Side-chain swaps in an antibody Fv against human proteasome assembly chaperone 4

The site on human proteasome assembly chaperone 4 poses a mixed chemical problem. A strand presents backbone groups that need hydrogen-bond partners, while charged and hydrophobic side chains lie close together along it and on a neighbouring loop and helix. A binder must cover this surface while compensating the polar groups for the water they lose.

Target sequence: MEGLVVAAGGDVSLHNFSARLWEQLVHFHVMRLTDSLFLWVGATPHLRNLAVAMCSRYDSIPVSTSLLGDTSDTTSTGLAQRLARKTNKQVFVSYNLQNTDSNFALLVENRIKEEMEAFPEKF

Starting Fv: VH: QVQLQESGAGLVKPSETLSLTCGVAGGSISSYSWSWIRQPPGKGLEWIGEIPPRRKTIYNPSLKSRVTISVDTSKSQFSLKLSSVTAADTAVYYCARYSYQYSSGNAFDYWGQGTLVTVSS VL: DIQMTQSPSILSASVGDRVTITCRASQSVANLLAWYQQKPGKAPTLVIYDASQLASGVPSRFSGTESGTEFTLTISSLQPDDFATYYCQQQYSYPWTFGQGTKLEIK

Predicted structure:
Amino acid sequence: MEGLVVAAGGDVSLHNFSARLWEQLVHFHVMRLTDSLFLWVGATPHLRNLAVAMCSRYDSIPVSTSLLGDTSDTTSTGLAQRLARKTNKQVFVSYNLQNTDSNFALLVENRIKEEMEAFPEKF
Amino acid sequence: QVQLQESGAGLVKPSETLSLTCGVAGGSISSYSWSWIRQPPGKGLEWIGEIPPRRKTIYNPSLKSRVTISVDTSKSQFSLKLSSVTAADTAVYYCARYSYQYSSGNAFDYWGQGTLVTVSS
Amino acid sequence: DIQMTQSPSILSASVGDRVTITCRASQSVANLLAWYQQKPGKAPTLVIYDASQLASGVPSRFSGTESGTEFTLTISSLQPDDFATYYCQQQYSYPWTFGQGTKLEIK
Repeated sequence: MEGLVVAAGGDVSLHNFSARLWEQLVHFHVMRLTDSLFLWVGATPHLRNLAVAMCSRYDSIPVSTSLLGDTSDTTSTGLAQRLARKTNKQVFVSYNLQNTDSNFALLVENRIKEEMEAFPEKF
Repeated sequence: QVQLQESGAGLVKPSETLSLTCGVAGGSISSYSWSWIRQPPGKGLEWIGEIPPRRKTIYNPSLKSRVTISVDTSKSQFSLKLSSVTAADTAVYYCARYSYQYSSGNAFDYWGQGTLVTVSS
Repeated sequence: DIQMTQSPSILSASVGDRVTITCRASQSVANLLAWYQQKPGKAPTLVIYDASQLASGVPSRFSGTESGTEFTLTISSLQPDDFATYYCQQQYSYPWTFGQGTKLEIK
């Protein structure tokens, strides 16, 4: 998702990267908006398991909501909530990987955090 | 610090099986992917295969019919068997760890010192 | 299989020179490319991972860049310790494949 132009004269920032986590090739797509992030992570081009989280001035735990997918799968809501806390931004997450192993999910999250440290301007 | 050490016979007769073991010290063997890579004298590097955590071994298609990689987590070792060897299999054989972490990224971050295996009568 | 083609095969240079080694993938490998240094009689050691990230303990004179399917390794001011053979390697699709190598020699 490259080159989206915002009508008020601001630009959308896109950051795309890939990682091999165990034997799985994982793709990451980040869209930075004013005070918001959209993160798509996956192996196949689906938009499922979508959630949003944002910080509240009254609560140290960000508020999160599932937008698409099985409500019993908390991967996207959990990840969105943790990233919203880390960035103090509204964060959308779509998690599109079949692997449900919690250690694998941790590898995915750690890879996102490492990219944030390496390229903070992209988030 | 992770350390890798290859061991096994340095001379193998044609048509026999090359057998090597890689000992892993200073880290968990079950948490990373582990590969065998070889280098014929004076030539480049060829990936042989890899054993990922909790997954089946993946082999280079060019060698798949002759190669077996296995792991013994209780001994912190993984091994290579290459059957029906010819002079073309003469090479330095390396074991290596595949990393997923930021400081080493997606790459082979630790290598053994290598062991020369010669296929000769 | 993804073919990795390095150029040049041999590069002669002097201490203090800026040198560039290139690696071209036969198809997209995204950022999943590593560079290794190998000295005679020794195992390869990691220099660059994820196309552009400097491995731990590697001097900052080393850098990596990517443009499409072309990747470069640059040494900004060559030191005596840098004379070695360099290999690129893709990790996008199995089997993992290496370039044929570039031997960096003292002029």

All structures and binding outcomes here are predictions, with nothing measured. HC and LC mark the antibody's heavy and light chains, and residues without a chain label belong to the target. Numbering is sequential along each chain.

In the starting model, CDR-H3, CDR-L1 and CDR-L3 gather around the strand from S18 to L21, and CDR-H2 meets loop residues W22 and E23. On the helix, HC Y102 contacts E114 and LC D50 pairs with R111.

1. The first variant is HC N106→L/LC A30→G. HC N106, in CDR-H3, lies against R20 and hydrogen-bonds to its backbone, while LC A30, in CDR-L1, grazes S18. Predicted binding is weaker than for the starting design, and the Fv has no reliable placement. Leucine cannot make asparagine's side-chain hydrogen bond, and glycine may loosen its loop, so either swap could be responsible.

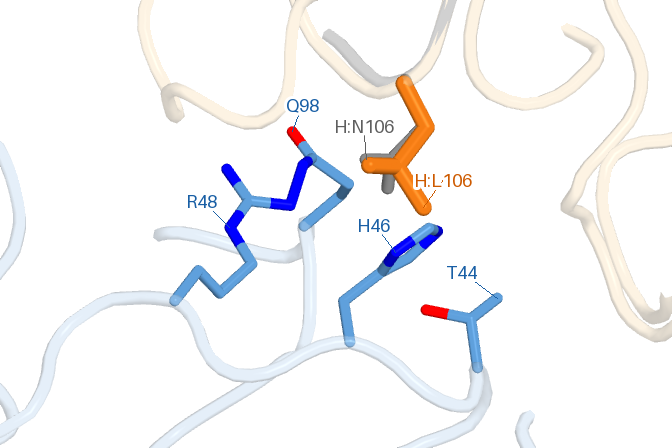
HC N106→L near T44, H46, R48 and Q98, with the old binder overlaid on the new pose (old side chain gray, new orange, target residues blue). In every panel, a dashed line is a polar contact in that particular model; some don't hold up in repeat predictions, and the text doesn't count them.

2. HC Y98→A/Y100→P replaces two CDR-H3 tyrosines. HC Y98 rests on R20, and HC Y100 spans R20, L21 and W22, with a hydrogen bond to the W22 backbone. The variant has weaker predicted binding than the start. Its bound geometry is uncertain, plausibly because two large aromatic surfaces leave the centre of the interface.

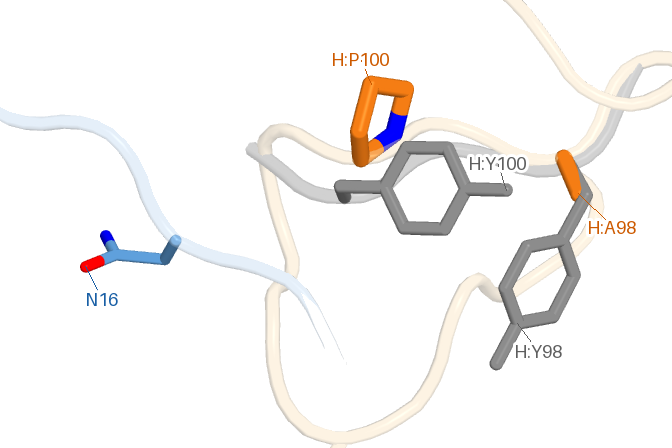
HC Y98→A/Y100→P with N16, the old binder overlaid on the new pose.

3. In HC R54→H/LC L32→Y, the original CDR-H2 arginine contacts W22 and forms a salt bridge with D101, and the CDR-L1 leucine covers S18 and A19. Binding is predicted to be weaker, and no dependable complex emerges. Histidine is shorter than arginine and mostly neutral, while tyrosine may be too bulky beside the strand; their effects cannot be separated.

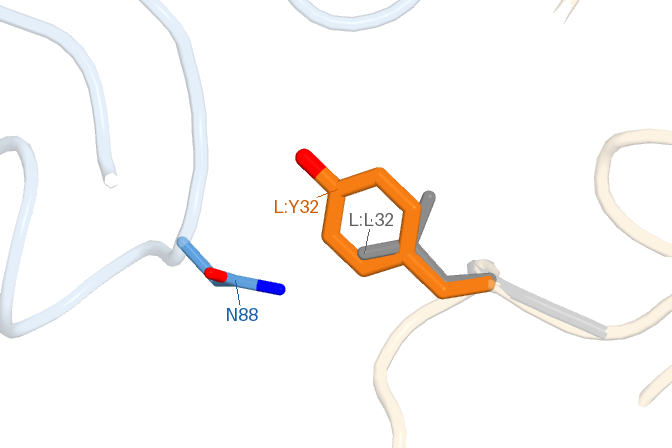
LC L32→Y with N88, the old binder overlaid on the new pose.

4. LC V29→I/Q53→R/S93→K alters all three light-chain CDRs. LC V29 has no consistent target contact, LC Q53 brushes A118 and F119, and LC S93 just reaches R20. Predicted binding is essentially unchanged, so the start remains the best design so far. LC R53 forms a salt bridge with E115 but approaches the like charge of R111, and the other two swaps add no contacts. The heavy chain gains hydrogen bonds to W22 and E23 while losing packing against L21, W22 and E114. These gains and losses may roughly cancel.

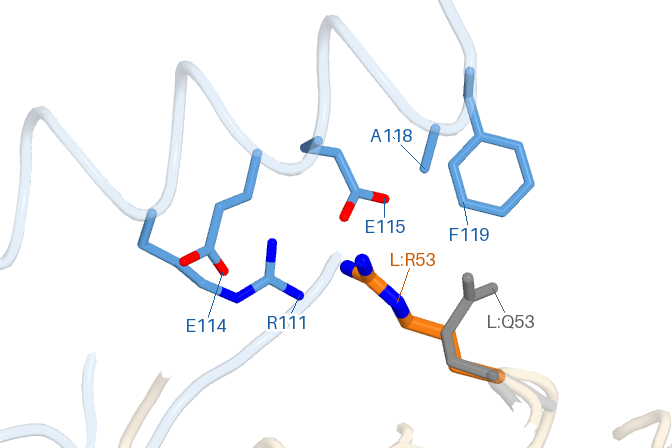
LC Q53→R among R111, E114, E115, A118 and F119.

5. HC Y100→P is made alone, at the tyrosine that lies along R20, L21 and W22. The result is weaker predicted binding, without a well-defined pose. This isolates a cost at HC 100, probably because proline offers neither the aromatic surface nor the hydrogen-bond donors of tyrosine, and also constrains the loop.

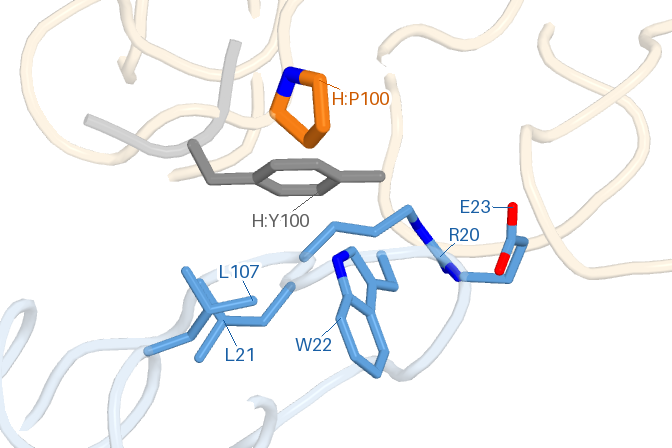
HC Y100→P beside R20, L21, W22, E23 and L107.

6. LC A30→Y/Y94→L changes two residues with glancing contacts, the alanine to S18 and the CDR-L3 tyrosine to R20 and E23. Relative to the start, predicted binding weakens. The new interface cannot be described with confidence, and such slight original contacts do not explain the result.

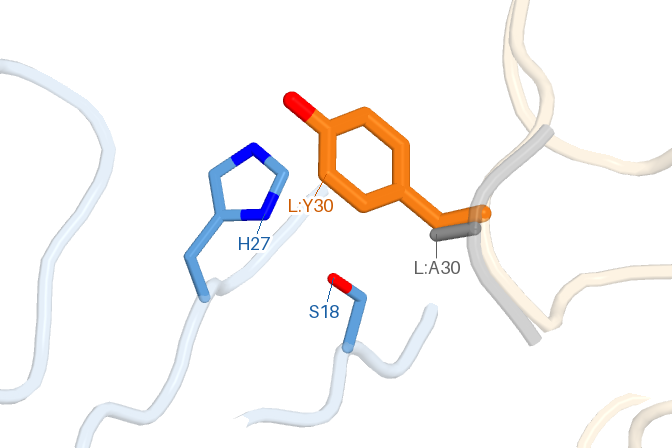
LC A30→Y near S18 and H27.

7. HC Y100→K puts a flexible, positive side chain in place of the ring that covers R20 through W22. Predicted binding is weaker, and the Fv's position is uncertain. Lysine lacks proline's backbone restriction, so loss of the tyrosine side chain is the simplest explanation for both swaps. Repulsion from R20 could add to the cost here.

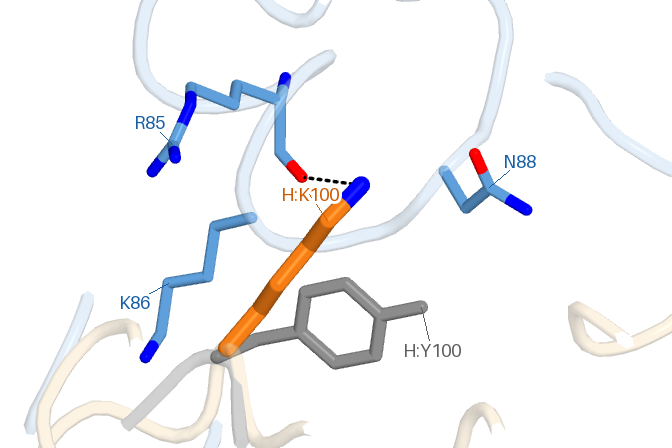
HC Y100→K with R85, K86 and N88, the old binder overlaid on the new pose.

8. The next variant is HC P53→I/LC L32→I/LC Q91→R. The CDR-H2 proline skims W22, the leucine sits against S18 and A19, and the CDR-L3 glutamine lightly touches R20. Together the swaps give weaker predicted binding, leaving the start as the best design so far. No trustworthy pose results. A positive charge near R20, a reshaped CDR-H2 and a poorer fit of β-branched isoleucine against the strand are all possible causes.

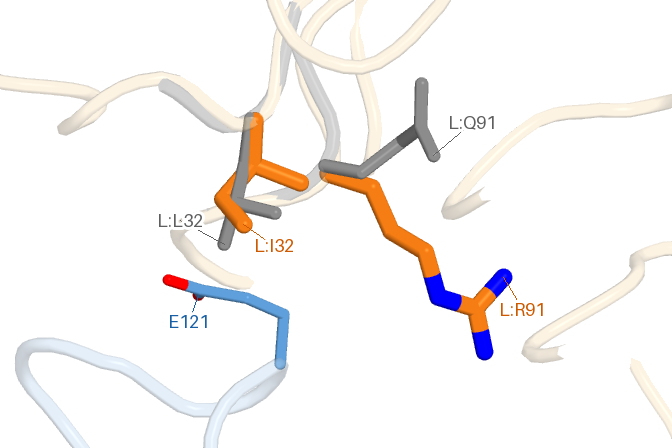
LC L32→I/Q91→R with E121, the old binder overlaid on the new pose.

9. HC Y102→R/LC A30→S/LC Q53→R involves both helix and strand. HC Y102, in CDR-H3, leans on E114 and hydrogen-bonds to it through its own backbone; LC A30 grazes S18, and LC Q53 grazes A118 and F119. Predicted binding is stronger, and all three swaps are carried forward. HC R102 still lies against E114 and adds a salt bridge to E117, LC S30 hydrogen-bonds to S18, and LC R53 pairs with E115 despite nearby R111. Arginines appear to suit the acidic helix, and a small hydroxyl suits S18. No swap is isolated, although LC Q53→R brings no net gain with its partners in variant 4, which suggests that one or both of the others contribute.

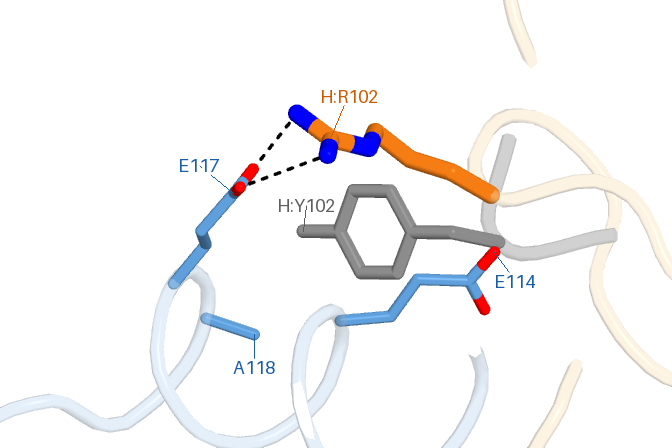
HC Y102→R beside E114, E117 and A118.

10. HC N106→E/LC L32→S is built on variant 9, where the asparagine hydrogen-bonds to the R20 backbone and the leucine covers S18 and A19. Predicted binding is far weaker, with no credible placement of the Fv. Glutamate might seem a natural partner for R20, but it cannot donate a hydrogen bond to backbone and is costly to bury. Serine also gives up most of leucine's nonpolar surface, so two adjacent holds on the strand may be lost together.

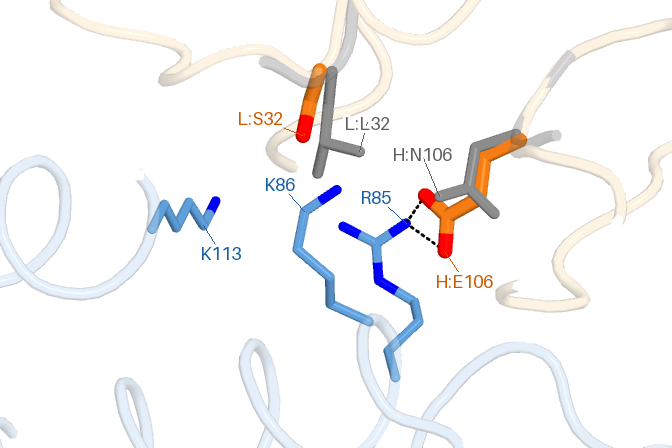
HC N106→E/LC L32→S with R85, K86 and K113, the old binder overlaid on the new pose.

11. HC R54→Y/N106→W introduces two aromatic side chains. In variant 9, HC R54 only brushes N103, while HC N106 holds R20 as before. This pair weakens predicted binding. HC Y54 finds no lasting contact, but HC W106 keeps both the packing and the backbone hydrogen bond at R20. The Fv shifts, gaining contacts with E114 and F17 but losing the HC R55 salt bridge to E23 and the packing of HC Y98 on R20 and HC Y100 on L21. The bulky indole may preserve its own contacts at its neighbours' expense, though the other swap could also contribute.

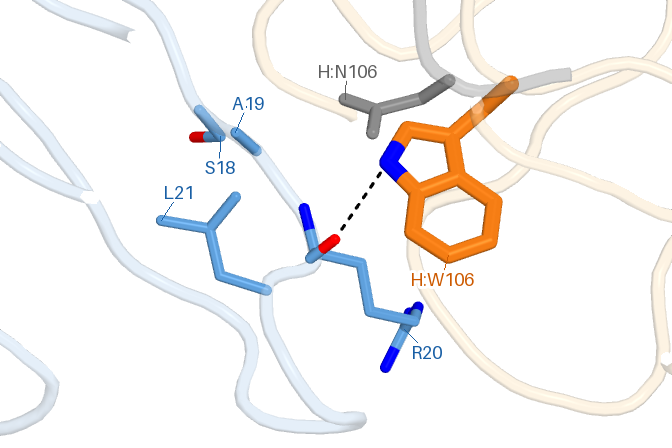
HC N106→W along S18, A19, R20 and L21.

12. HC Y100→P is now applied to variant 9, whose tyrosine still spans R20 through W22 and hydrogen-bonds to the W22 backbone. Predicted binding is weaker, so variant 9 remains the best design so far. Proline makes only marginal contact with R20, L21, L107 and E114. HC R102 gains a backbone hydrogen bond to E114, but the links from LC R53 to E115 and LC Q91 to R20 disappear. Proline seems unable to fill the space that the tyrosine occupies.

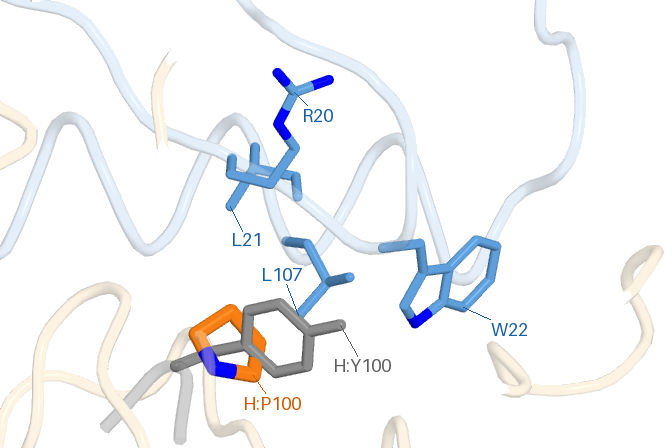
HC Y100→P with R20, L21, W22 and L107.

13. HC I58→F/LC Q91→S changes a CDR-H2 isoleucine resting on E23 and a glutamine whose backbone hydrogen-bonds to R20. Predicted binding is far stronger than for variant 9, making this the best design so far. Both new residues keep their predecessors' contacts, and the differences arise elsewhere. HC P52 meets E23, and HC R54 settles against W22 and takes over the E23 salt bridge from HC R55, while LC R53 loses its bridge to E115. A broader side chain at HC 58 and a smaller one at LC 91 may let the loops seat better, but the contacts do not account for the size of the gain or assign it to either swap.

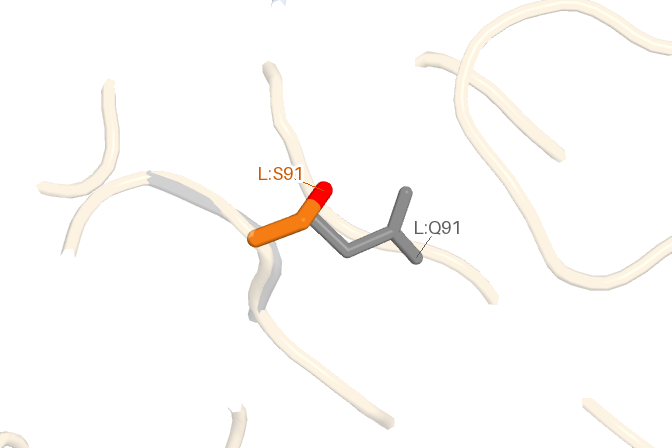
Close-up of LC Q91→S, with no target residue near enough to be drawn.

14. HC P52→S/R102→Y/N106→T is made on variant 13. The proline contacts E23, the arginine contacts E114, and the asparagine lies over A19 and R20, hydrogen-bonding to the latter's backbone. Binding is predicted to be weaker, and the swaps are not kept. HC S52 adds a hydrogen bond to E23, HC Y102 engages R111 and E114, HC R54 hydrogen-bonds to N99, and HC K56 forms a salt bridge with E23. HC T106, however, loses steady contact with the target. That central loss probably outweighs the surrounding gains, consistent with the weaker predicted binding of the other variants that replace HC N106.

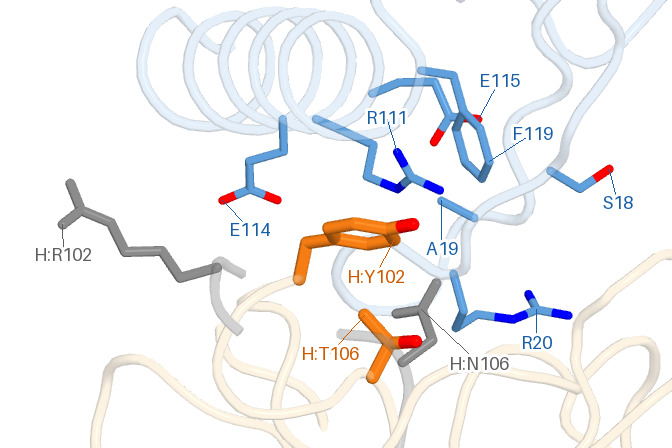
HC R102→Y/N106→T with S18, A19, R20, R111 and E114.

15. LC W96→Y exchanges a CDR-L3 tryptophan lying against R20 for a smaller aromatic residue. Predicted binding is slightly stronger than for variant 13, and the swap is retained. LC Y96 only skims R20, while LC Y94 now packs against it. The smaller ring may allow its neighbour a closer approach.

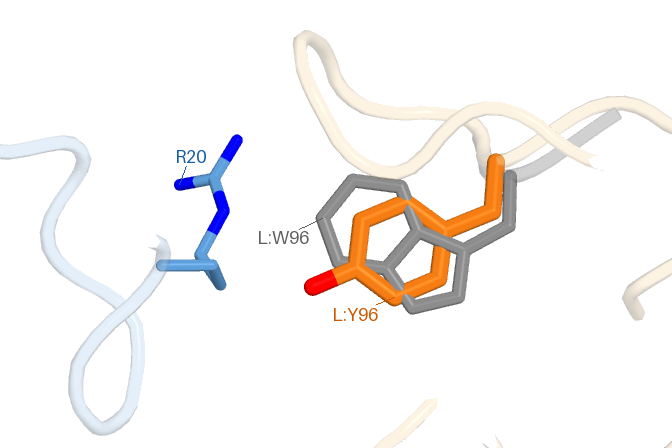
LC W96→Y beside R20.

Variant 15 is the best design overall, with far stronger predicted binding than the start and a confidently modelled interface. It carries HC I58→F/Y102→R and LC A30→S/Q53→R/Q91→S/W96→Y.

Final Fv: VH: QVQLQESGAGLVKPSETLSLTCGVAGGSISSYSWSWIRQPPGKGLEWIGEIPPRRKTFYNPSLKSRVTISVDTSKSQFSLKLSSVTAADTAVYYCARYSYQRSSGNAFDYWGQGTLVTVSS VL: DIQMTQSPSILSASVGDRVTITCRASQSVSNLLAWYQQKPGKAPTLVIYDASRLASGVPSRFSGTESGTEFTLTISSLQPDDFATYYCQQSYSYPYTFGQGTKLEIK

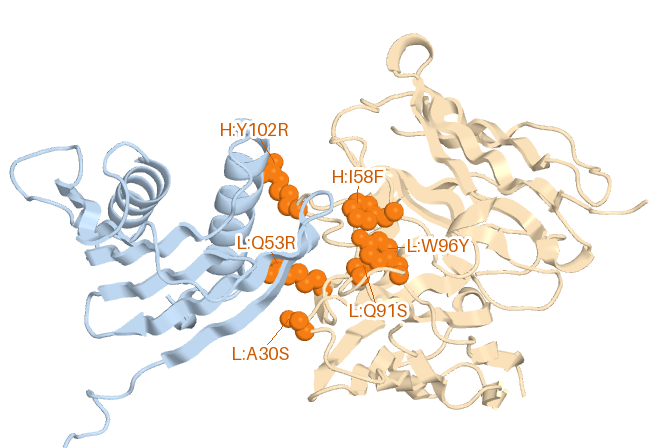
The whole final complex, with the target pale blue, the binder pale orange and side chains that differ from the start as orange spheres.

The predictions favor a binder that hydrogen-bonds to the target's strand and surrounds it with close packing. The amides of HC N106 and LC N31 engage the backbone at R20 and S18, while the backbones of LC S91 and LC Y92 bond to R20. Tyrosines supply much of the cover: HC Y98 and LC Y94 on R20, HC Y100 on L21, W22 and L107, and LC Y92 on L25 and H27. LC L32 adds a nonpolar surface over S18 and A19.

Around this core, the favored design places HC P52 and HC F58 against E23, HC P53 against W22, and HC R54 where it can both lie on W22 and pair with E23. It has small serines at LC 30 and LC 91, tyrosine at LC 96, and arginines at HC 102 and LC 53, the latter now paired with E114. Of the retained swaps, only LC W96→Y is tested alone.

The predictions argue most directly against proline or lysine at HC 100. They also discourage replacing HC N106, LC L32 or HC R54, although that evidence comes entirely from combined swaps. Extra polar contacts around the edge are not expected to make up for a looser hold on the strand.